The target is large ribosomal subunit protein uL6, possibly a single domain of it, and the binder is a 117-residue nanobody.

Target sequence: MAYKASSIIRGMIEGVTNGFIKELNIVGVGYKAAVAGKNLNLALGFSHPVNLPIPTGITVETPKPTIIIIKGIDKEQVGQFAALIRSYKMPEPYLGKGILYKDEKIIRKAGKAAGK

Starting nanobody: QVQLVESGGGLVQPGGSLRLSCAASRSISSMVRVGWYRQAPGKERESVASHHLFGIINYADSVKGRFTISRDNAKNTVYLQMNSLKPEDTAVYYCTTGEMYSPLASWGQGTQVTVSS

Predicted structure:
């Protein structure tokens, strides 16, 4: 009996403490993100916002309109949801605009502009 | 870098159908996104249809119910079935793919679709 509540709490604490976080940065004029209920809304210059349901086990925060923080206890799920979000506006090699992982090196290919 | 080759464009009358194909130089089964964009003369490139992780499919409002994106992973091919075509669908259609960790999306050279009587 003593460990029933503590086991549930320990799982939640281990998830948060040992949990996985991916941070995405949005680069581009007018591009922004906001959490609305169980959805993540993305304004990315399309004719209408992209509306992504947030999966069970994932918490999404938008501390700024250009920052998306994805948290969860399952590393694969966190990574895949981050990749899904990024897939809507992958970085352009010439402009450096798009949705990027926080740790992603922005490779601006000067040679791309010059001839590739 | 994935090479993408579109085909299936052409001239078609209003109300007609076309099926676009996009052959990829390697496996598309691991792509986080495959999709179709179009660009009409004097307009910016716009997303038409996209197939993302988890089976999520998005369509532009102007093509919903008329266009269907699909993929054949065994043939490394992405399709766009376009039904009930309208003059406003006239554009160059581009195939695009994205990988989970690649910084760059891949784009094809495009195929012309012209809807005119």
């Amino acid at each position: 009996m003593a460990y029933k509540a503590s086991s549930i709490i320990r799982g939640m604490i281990e998830g948060v403490t040992n949990g996985f976080i991916k941070e995405l940065n949005i680069v581009g004029v007018g591009y922004k993100a906001a959490v609305a209920g169980k959805n993540l809304n993305l304004a990315l210059g399309f004719s209408h916002p992209v509306n992504l349901p947030i999966p069970t086990g994932i918490t999404v925060e938008t501390p700024k309109p250009t920052i998306i923080i994805i948290k969860g206890i399952d590393k694969e799920q966190v990574g895949q949801f981050a990749a899904l979000i990024r897939s809507y506006k992958m970085p352009e090699p010439y402009l450096g605009k798009g949705i990027l992982y926080k740790d992603e090196k922005i490779i601006r290919k000067a040679g791309k502009a010059a001839g590739k | 870098q994935v090479q993408l080759v579109e085909s299936g464009g052409g001239l078609v009358q209003p109300g007609g159908s076309l099926r676009l194909s996009c052959a990829a130089s390697r496996s598309i089964s691991s792509m986080v996104r495959v999709g179709w964009y179009r660009q009409a003369p004097g307009k910016e490139r716009e997303s038409v249809a996209s197939h993302h992780l988890f089976g999520i499919i998005n369509y532009a409002d102007s093509v919903k119910g008329r266009f269907t994106i699909s993929r054949d992973n065994a043939k490394n091919t992405v399709y766009l079935q376009m039904n009930s075509l309208k003059p406003e669908d006239t554009a160059v259609y581009y195939c695009t793919t994205g990988e989970m960790y690649s910084p760059l999306a891949s784009w094809g050279q495009g195929t012309q679709v012209t809807v005119s009587s």

The site centres on a target helix bearing Q80, A83, L84, R86, S87 and Y88, with nearby loops supplying F46, H48, M90 and P93. Both chains are numbered sequentially, not by an antibody scheme, and every swap is in the binder. All structures and binding changes here are computed predictions, not observations.

## Step 1: R33S

In CDR1, R33 packs on the target's S87 and hydrogen-bonds to its backbone. Can serine stand in?

Prediction: The variant is predicted to bind worse than the starting design, with no reliable pose. Serine is probably too short to fill the space.

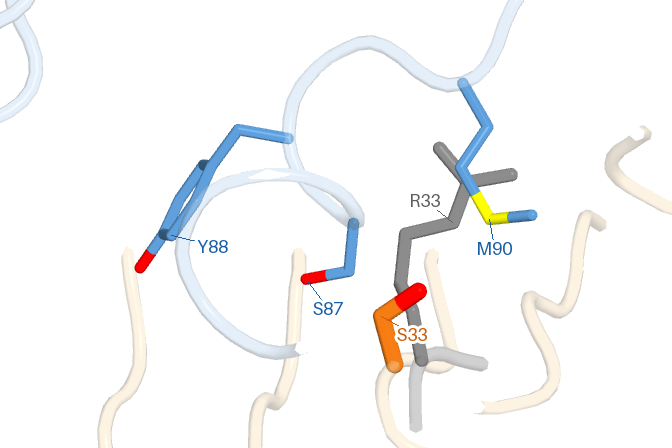
R33S beside target S87, Y88 and M90, with the old side chain gray, the new one orange and target residues blue. Dashes in these pictures mark polar contacts in a single prediction; only those that persist from model to model count as bonds in the text.

## Step 2: G98K

G98 in CDR3 grazes the target's M90. What does lysine do here?

Prediction: The effect is strongly negative, and the binder's placement becomes uncertain. Lysine may crowd the interface or strain a loop that relies on glycine's flexibility.

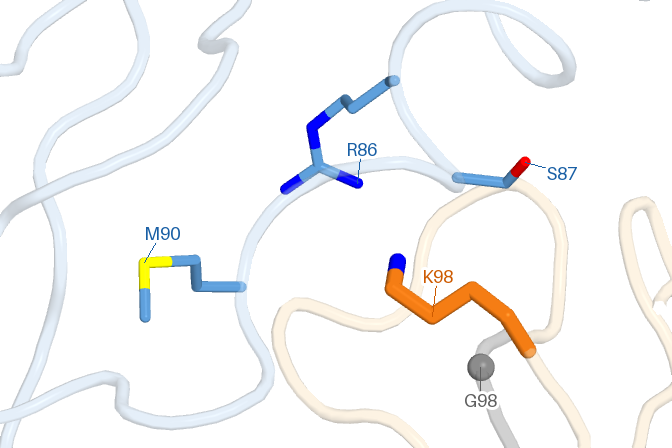
G98K with target R86, S87 and M90.

## Step 3: I56T

I56 in CDR2 rests on the target's L84. How does threonine compare?

Prediction: It is far inferior by the score and yields no dependable pose. A smaller, polar side chain likely covers the leucine poorly.

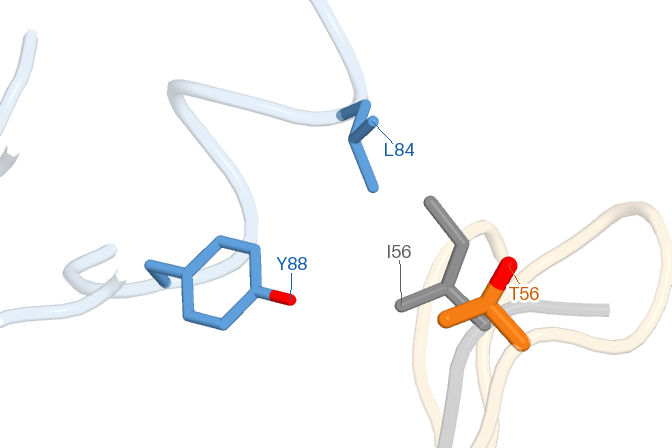
I56T laid onto the earlier design's pose, with target L84 and Y88.

## Step 4: P103D

P103 in CDR3 lightly touches the target's R86, P91, E104 and I107. What follows from aspartate?

Prediction: The swap is predicted to be very damaging, leaving the pose unresolved. Losing proline may loosen the loop, and the target's E104 could repel the new charge.

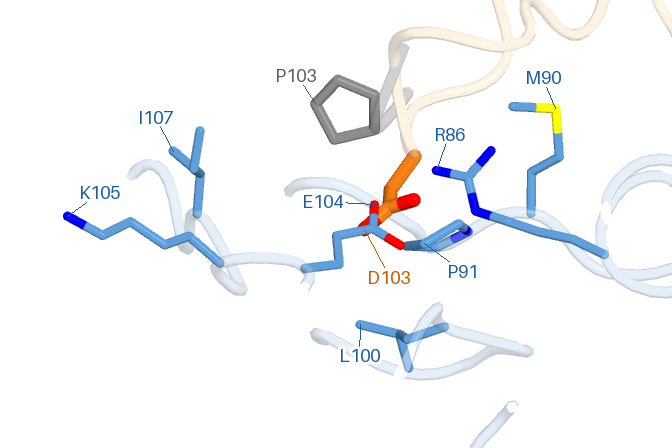
P103D laid onto the earlier design's pose, near target R86, P91, E104 and I107.

## Step 5: N58W

N58 in CDR2 packs against and hydrogen-bonds to the target's Y88. How does tryptophan fare?

Prediction: It is predicted to be tolerated, ranking about level, and is not kept. W58 packs on target F46, H48 and Y88, and hydrogen-bonds to H48 instead of Y88. Binder L53 gains target A83 while binder M100 loses target Q80, so the changes may cancel.

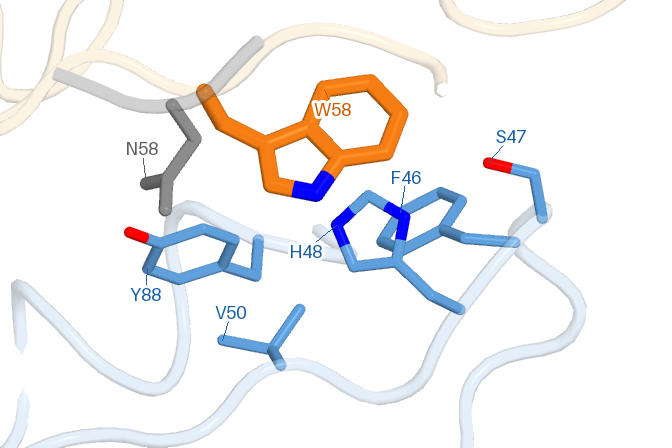
N58W among target F46, H48 and Y88.

## Step 6: F54D

F54 in CDR2 lies against the target's L84. What if it becomes aspartate?

Prediction: The variant is predicted to bind much worse and cannot be placed with confidence. A charged group is presumably a poor partner for leucine.

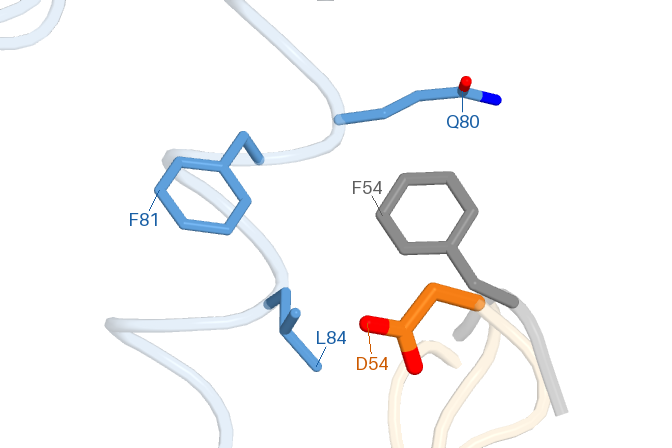
F54D laid onto the earlier design's pose, with target Q80, F81 and L84.

## Step 7: V32I

V32 in CDR1 packs on the target's S87. What does isoleucine's extra carbon do?

Prediction: The modelled interface deteriorates sharply, and no trustworthy pose emerges. Space against the helix may be tight.

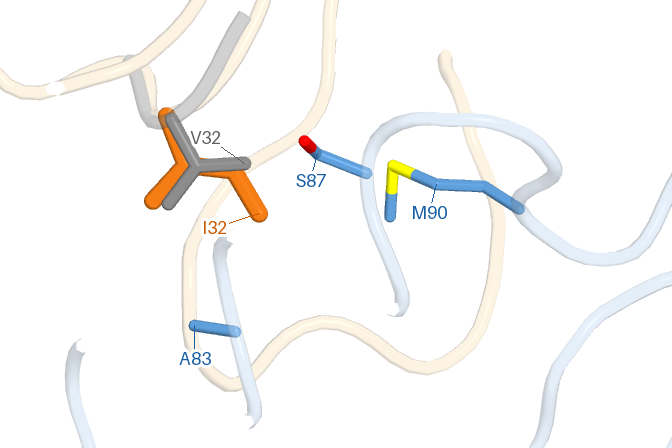
V32I facing target A83, S87 and M90.

## Step 8: L53E

L53 in CDR2 contacts the target's Q80 and L84. Does glutamate suit this spot?

Prediction: It is far inferior by the score, with the docking left in doubt. Glutamate could pair with glutamine, but putting charge against L84 probably costs more.

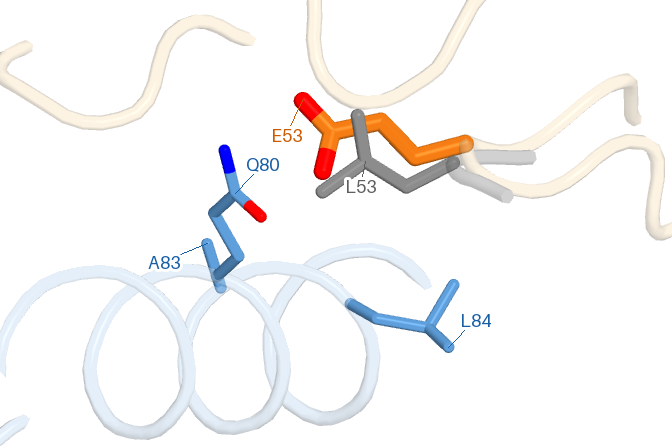
L53E with target Q80, A83 and L84.

## Step 9: Y59H

Y59 in CDR2 just brushes the target's H48. What changes with histidine?

Prediction: The effect is about neutral, and the swap is not kept. H59 makes no lasting target contact, suggesting that tyrosine's light touch contributes little.

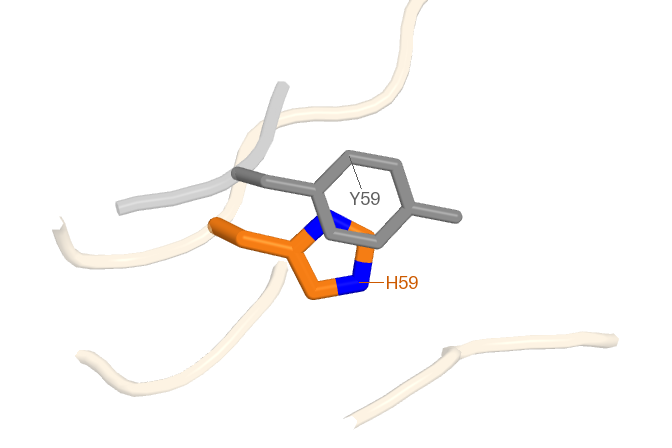
Y59H, with no target residue close enough to draw.

## Step 10: R33G

R33 packs on and hydrogen-bonds to the target's S87. What happens with glycine?

Prediction: The variant is predicted to bind far worse, without a settled pose. Removing the side chain probably leaves a gap and may loosen CDR1.

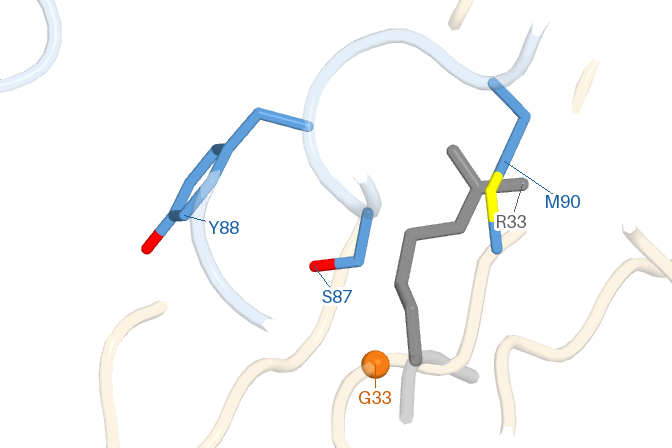
R33G near target S87, Y88 and M90.

## Step 11: R33T

Can threonine take over R33's contacts with the target's S87?

Prediction: The effect is strongly negative, and the pose is unreliable. Like serine and glycine, threonine may lack the reach.

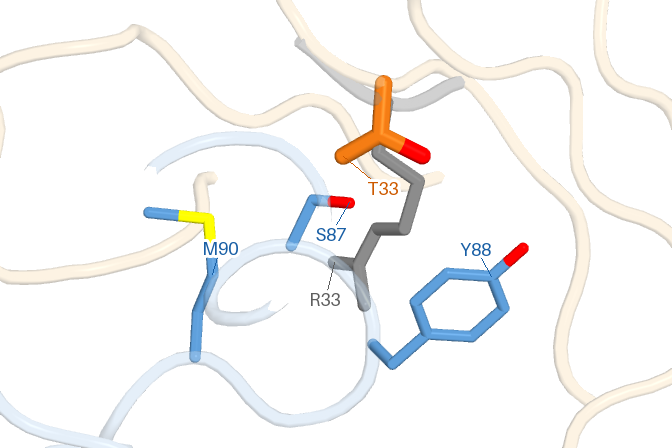
R33T near target S87, Y88 and M90.

## Step 12: R33M

How does methionine fare in place of R33, against the target's S87?

Prediction: It is predicted to bind better and becomes the running best. M33 only skims target S87 and M90, and the hydrogen bond is gone. Taken together, the variants suggest that a long, flexible side chain matters more here than charge or hydrogen bonding.

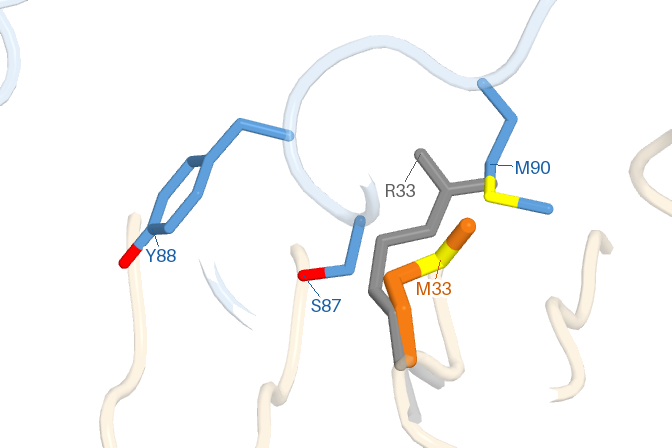
R33M near target S87, Y88 and M90.

## Step 13: V32L

With R33M carried forward, V32 still sits on the target's S87. What does leucine do?

Prediction: It is far inferior by the score, with no credible placement. Isoleucine fared similarly, so size is a likelier problem than branching.

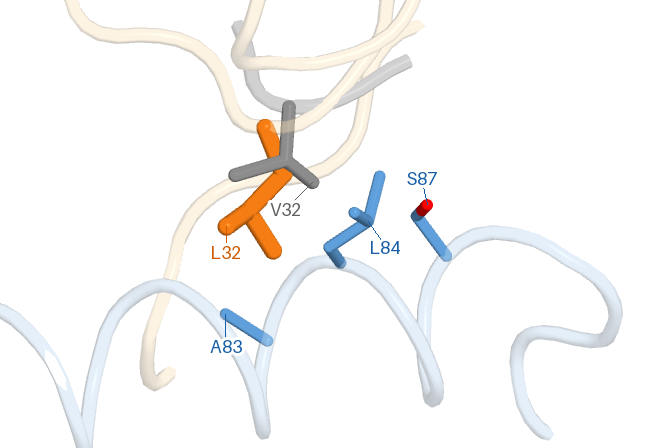
V32L facing target A83, L84 and S87.

## Step 14: E99V

E99 in CDR3 makes glancing contact with the target's R86 and M90. How does valine compare?

Prediction: The variant is predicted to bind worse. V99 has no persistent target contact, and an attraction to R86 may be lost, although no salt bridge was modelled there.

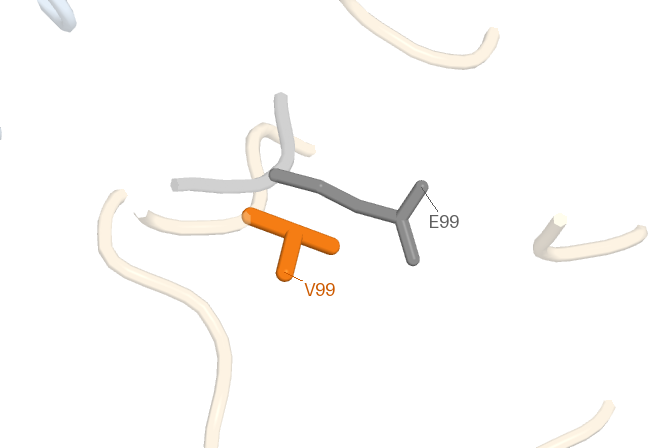
E99V, with no target residue close enough to draw.

## Step 15: F54N

Can uncharged asparagine replace F54 on the target's L84?

Prediction: The modelled interface deteriorates greatly. N54 touches L84 and hydrogen-bonds to target Y88, but the binder shifts: its L53 and I56 leave L84, and its N58 loses the bond to Y88. Binder E44 gains a salt bridge to target K97, and binder K64 a hydrogen bond to target H48. These apparently cannot replace the hydrophobic cluster.

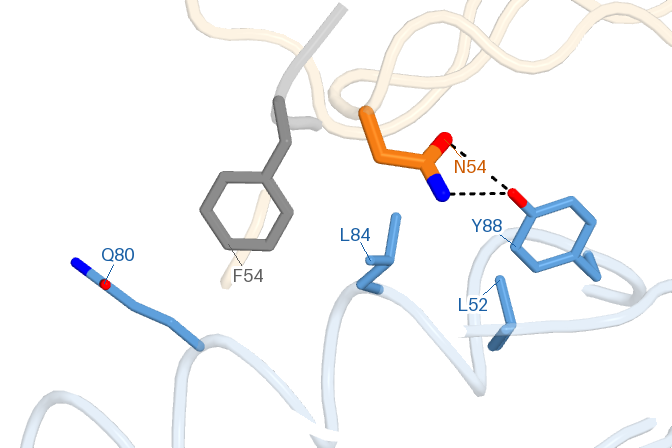
F54N with target Q80, L84 and Y88.

## Step 16: A105Y

A105 in CDR3 packs on the target's M90. What is the effect of tyrosine?

Prediction: It is predicted to be highly damaging, and the pose becomes doubtful. The ring probably needs more room than M90 leaves.

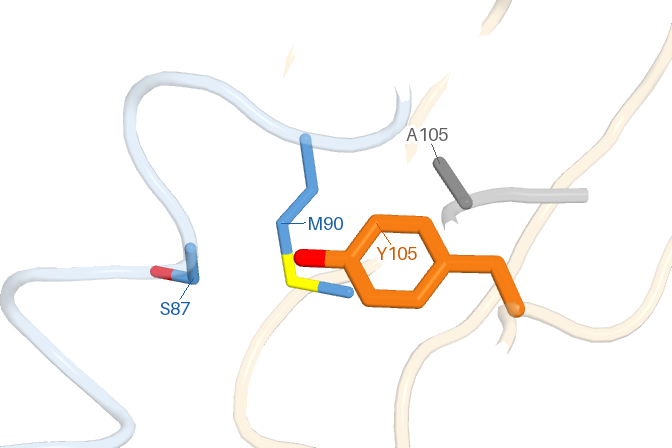
A105Y beside target S87 and M90.

## Step 17: L104Y

L104 in CDR3 rests on the target's P91 and P93. What does tyrosine do here?

Prediction: The modelled interface improves, and L104Y joins R33M in the running best. Y104 keeps both prolines, adds target E92 and I106, and hydrogen-bonds to the backbone of target I107. Aromatic rings pack well on proline, and the hydroxyl likely anchors the far end.

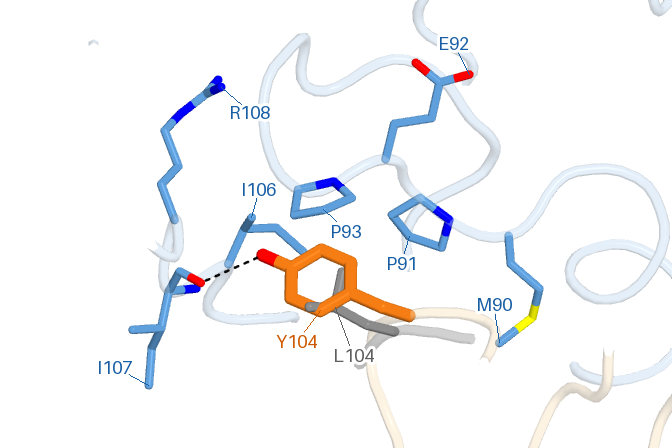
L104Y among target P91, E92, P93, I106 and I107.

## Step 18: Y59L

Y59 is only in faint contact with the target's H48. How does leucine compare?

Prediction: It is superior by the score and is carried forward with R33M/L104Y. L59 also just grazes H48, and binder N58 loses its hydrogen bond to target Y88. The contacts do not explain the gain.

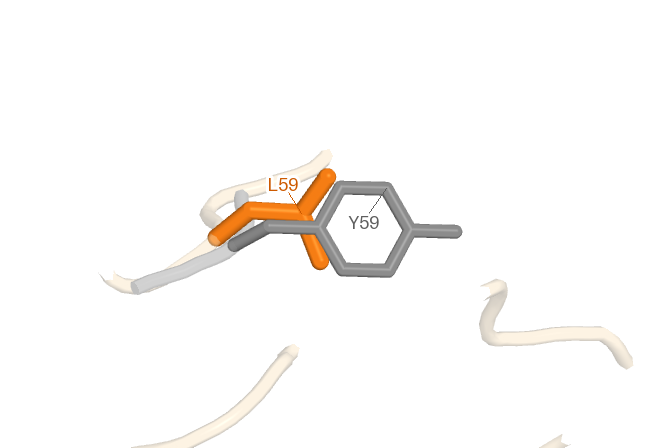
Y59L, with no target residue close enough to draw.

## Step 19: H52G

H52 in CDR2 packs on the target's L84, S87 and Y88 and hydrogen-bonds to S87. What follows from glycine?

Prediction: The effect is negative, and the running best stands. G52 scarcely reaches L84, and the binder shifts. Its V32 moves from target S87 to A83 and L84, its Y37 meets target F46, and its L53 and F54 leave L84. Histidine likely holds the binder in register on the helix.

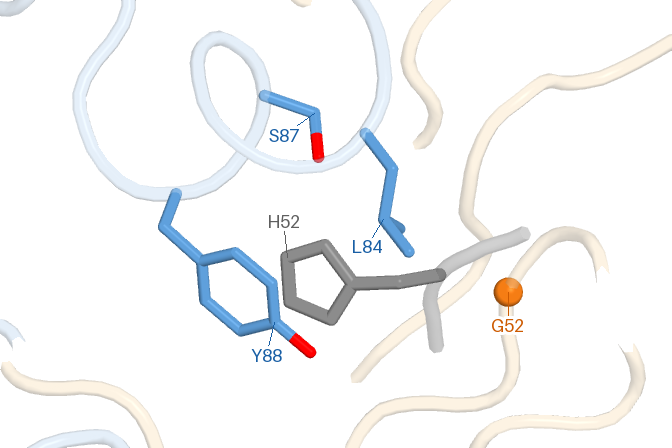
H52G with target L84, S87 and Y88.

## What the target wants

The overall best, R33M/Y59L/L104Y, is predicted to bind far better than the start, with a confidently modelled interface.

Final nanobody: QVQLVESGGGLVQPGGSLRLSCAASRSISSMVMVGWYRQAPGKERESVASHHLFGIINLADSVKGRFTISRDNAKNTVYLQMNSLKPEDTAVYYCTTGEMYSPYASWGQGTQVTVSS

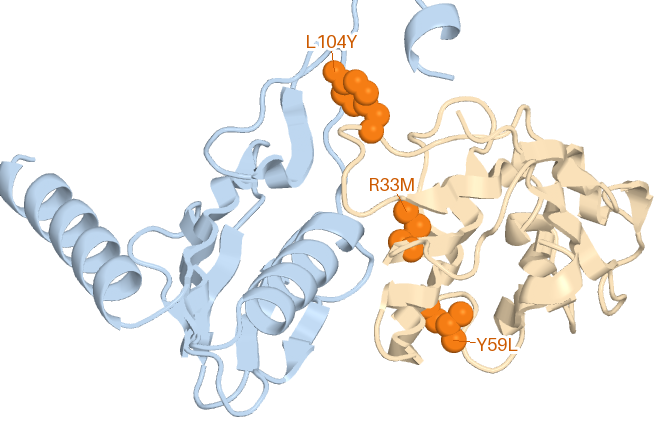
The final complex, with the target pale blue, the binder pale orange and the side chains that differ from the start as orange spheres.

The predictions favor hydrophobic cover for the target's L84, supplied by binder L53, F54 and I56. Around the target's S87, they favor the packing and hydrogen bond of binder H52, a side chain no larger than valine at 32, and a long one at 33, where methionine does best of those tried.

In CDR3, they favor tyrosine at 104 against the target's proline-rich loop, small residues at 98 and 105 beside the target's M90, and keeping E99 and P103 near the target's R86. Toward the target's H48 there is more freedom: binder position 58 accepts asparagine or tryptophan, and 59 prefers leucine for unclear reasons.

The changes to avoid, by these predictions, are polar or charged replacements against L84, shortening binder residue 33 or 52, and adding bulk at 32, 98 or 105.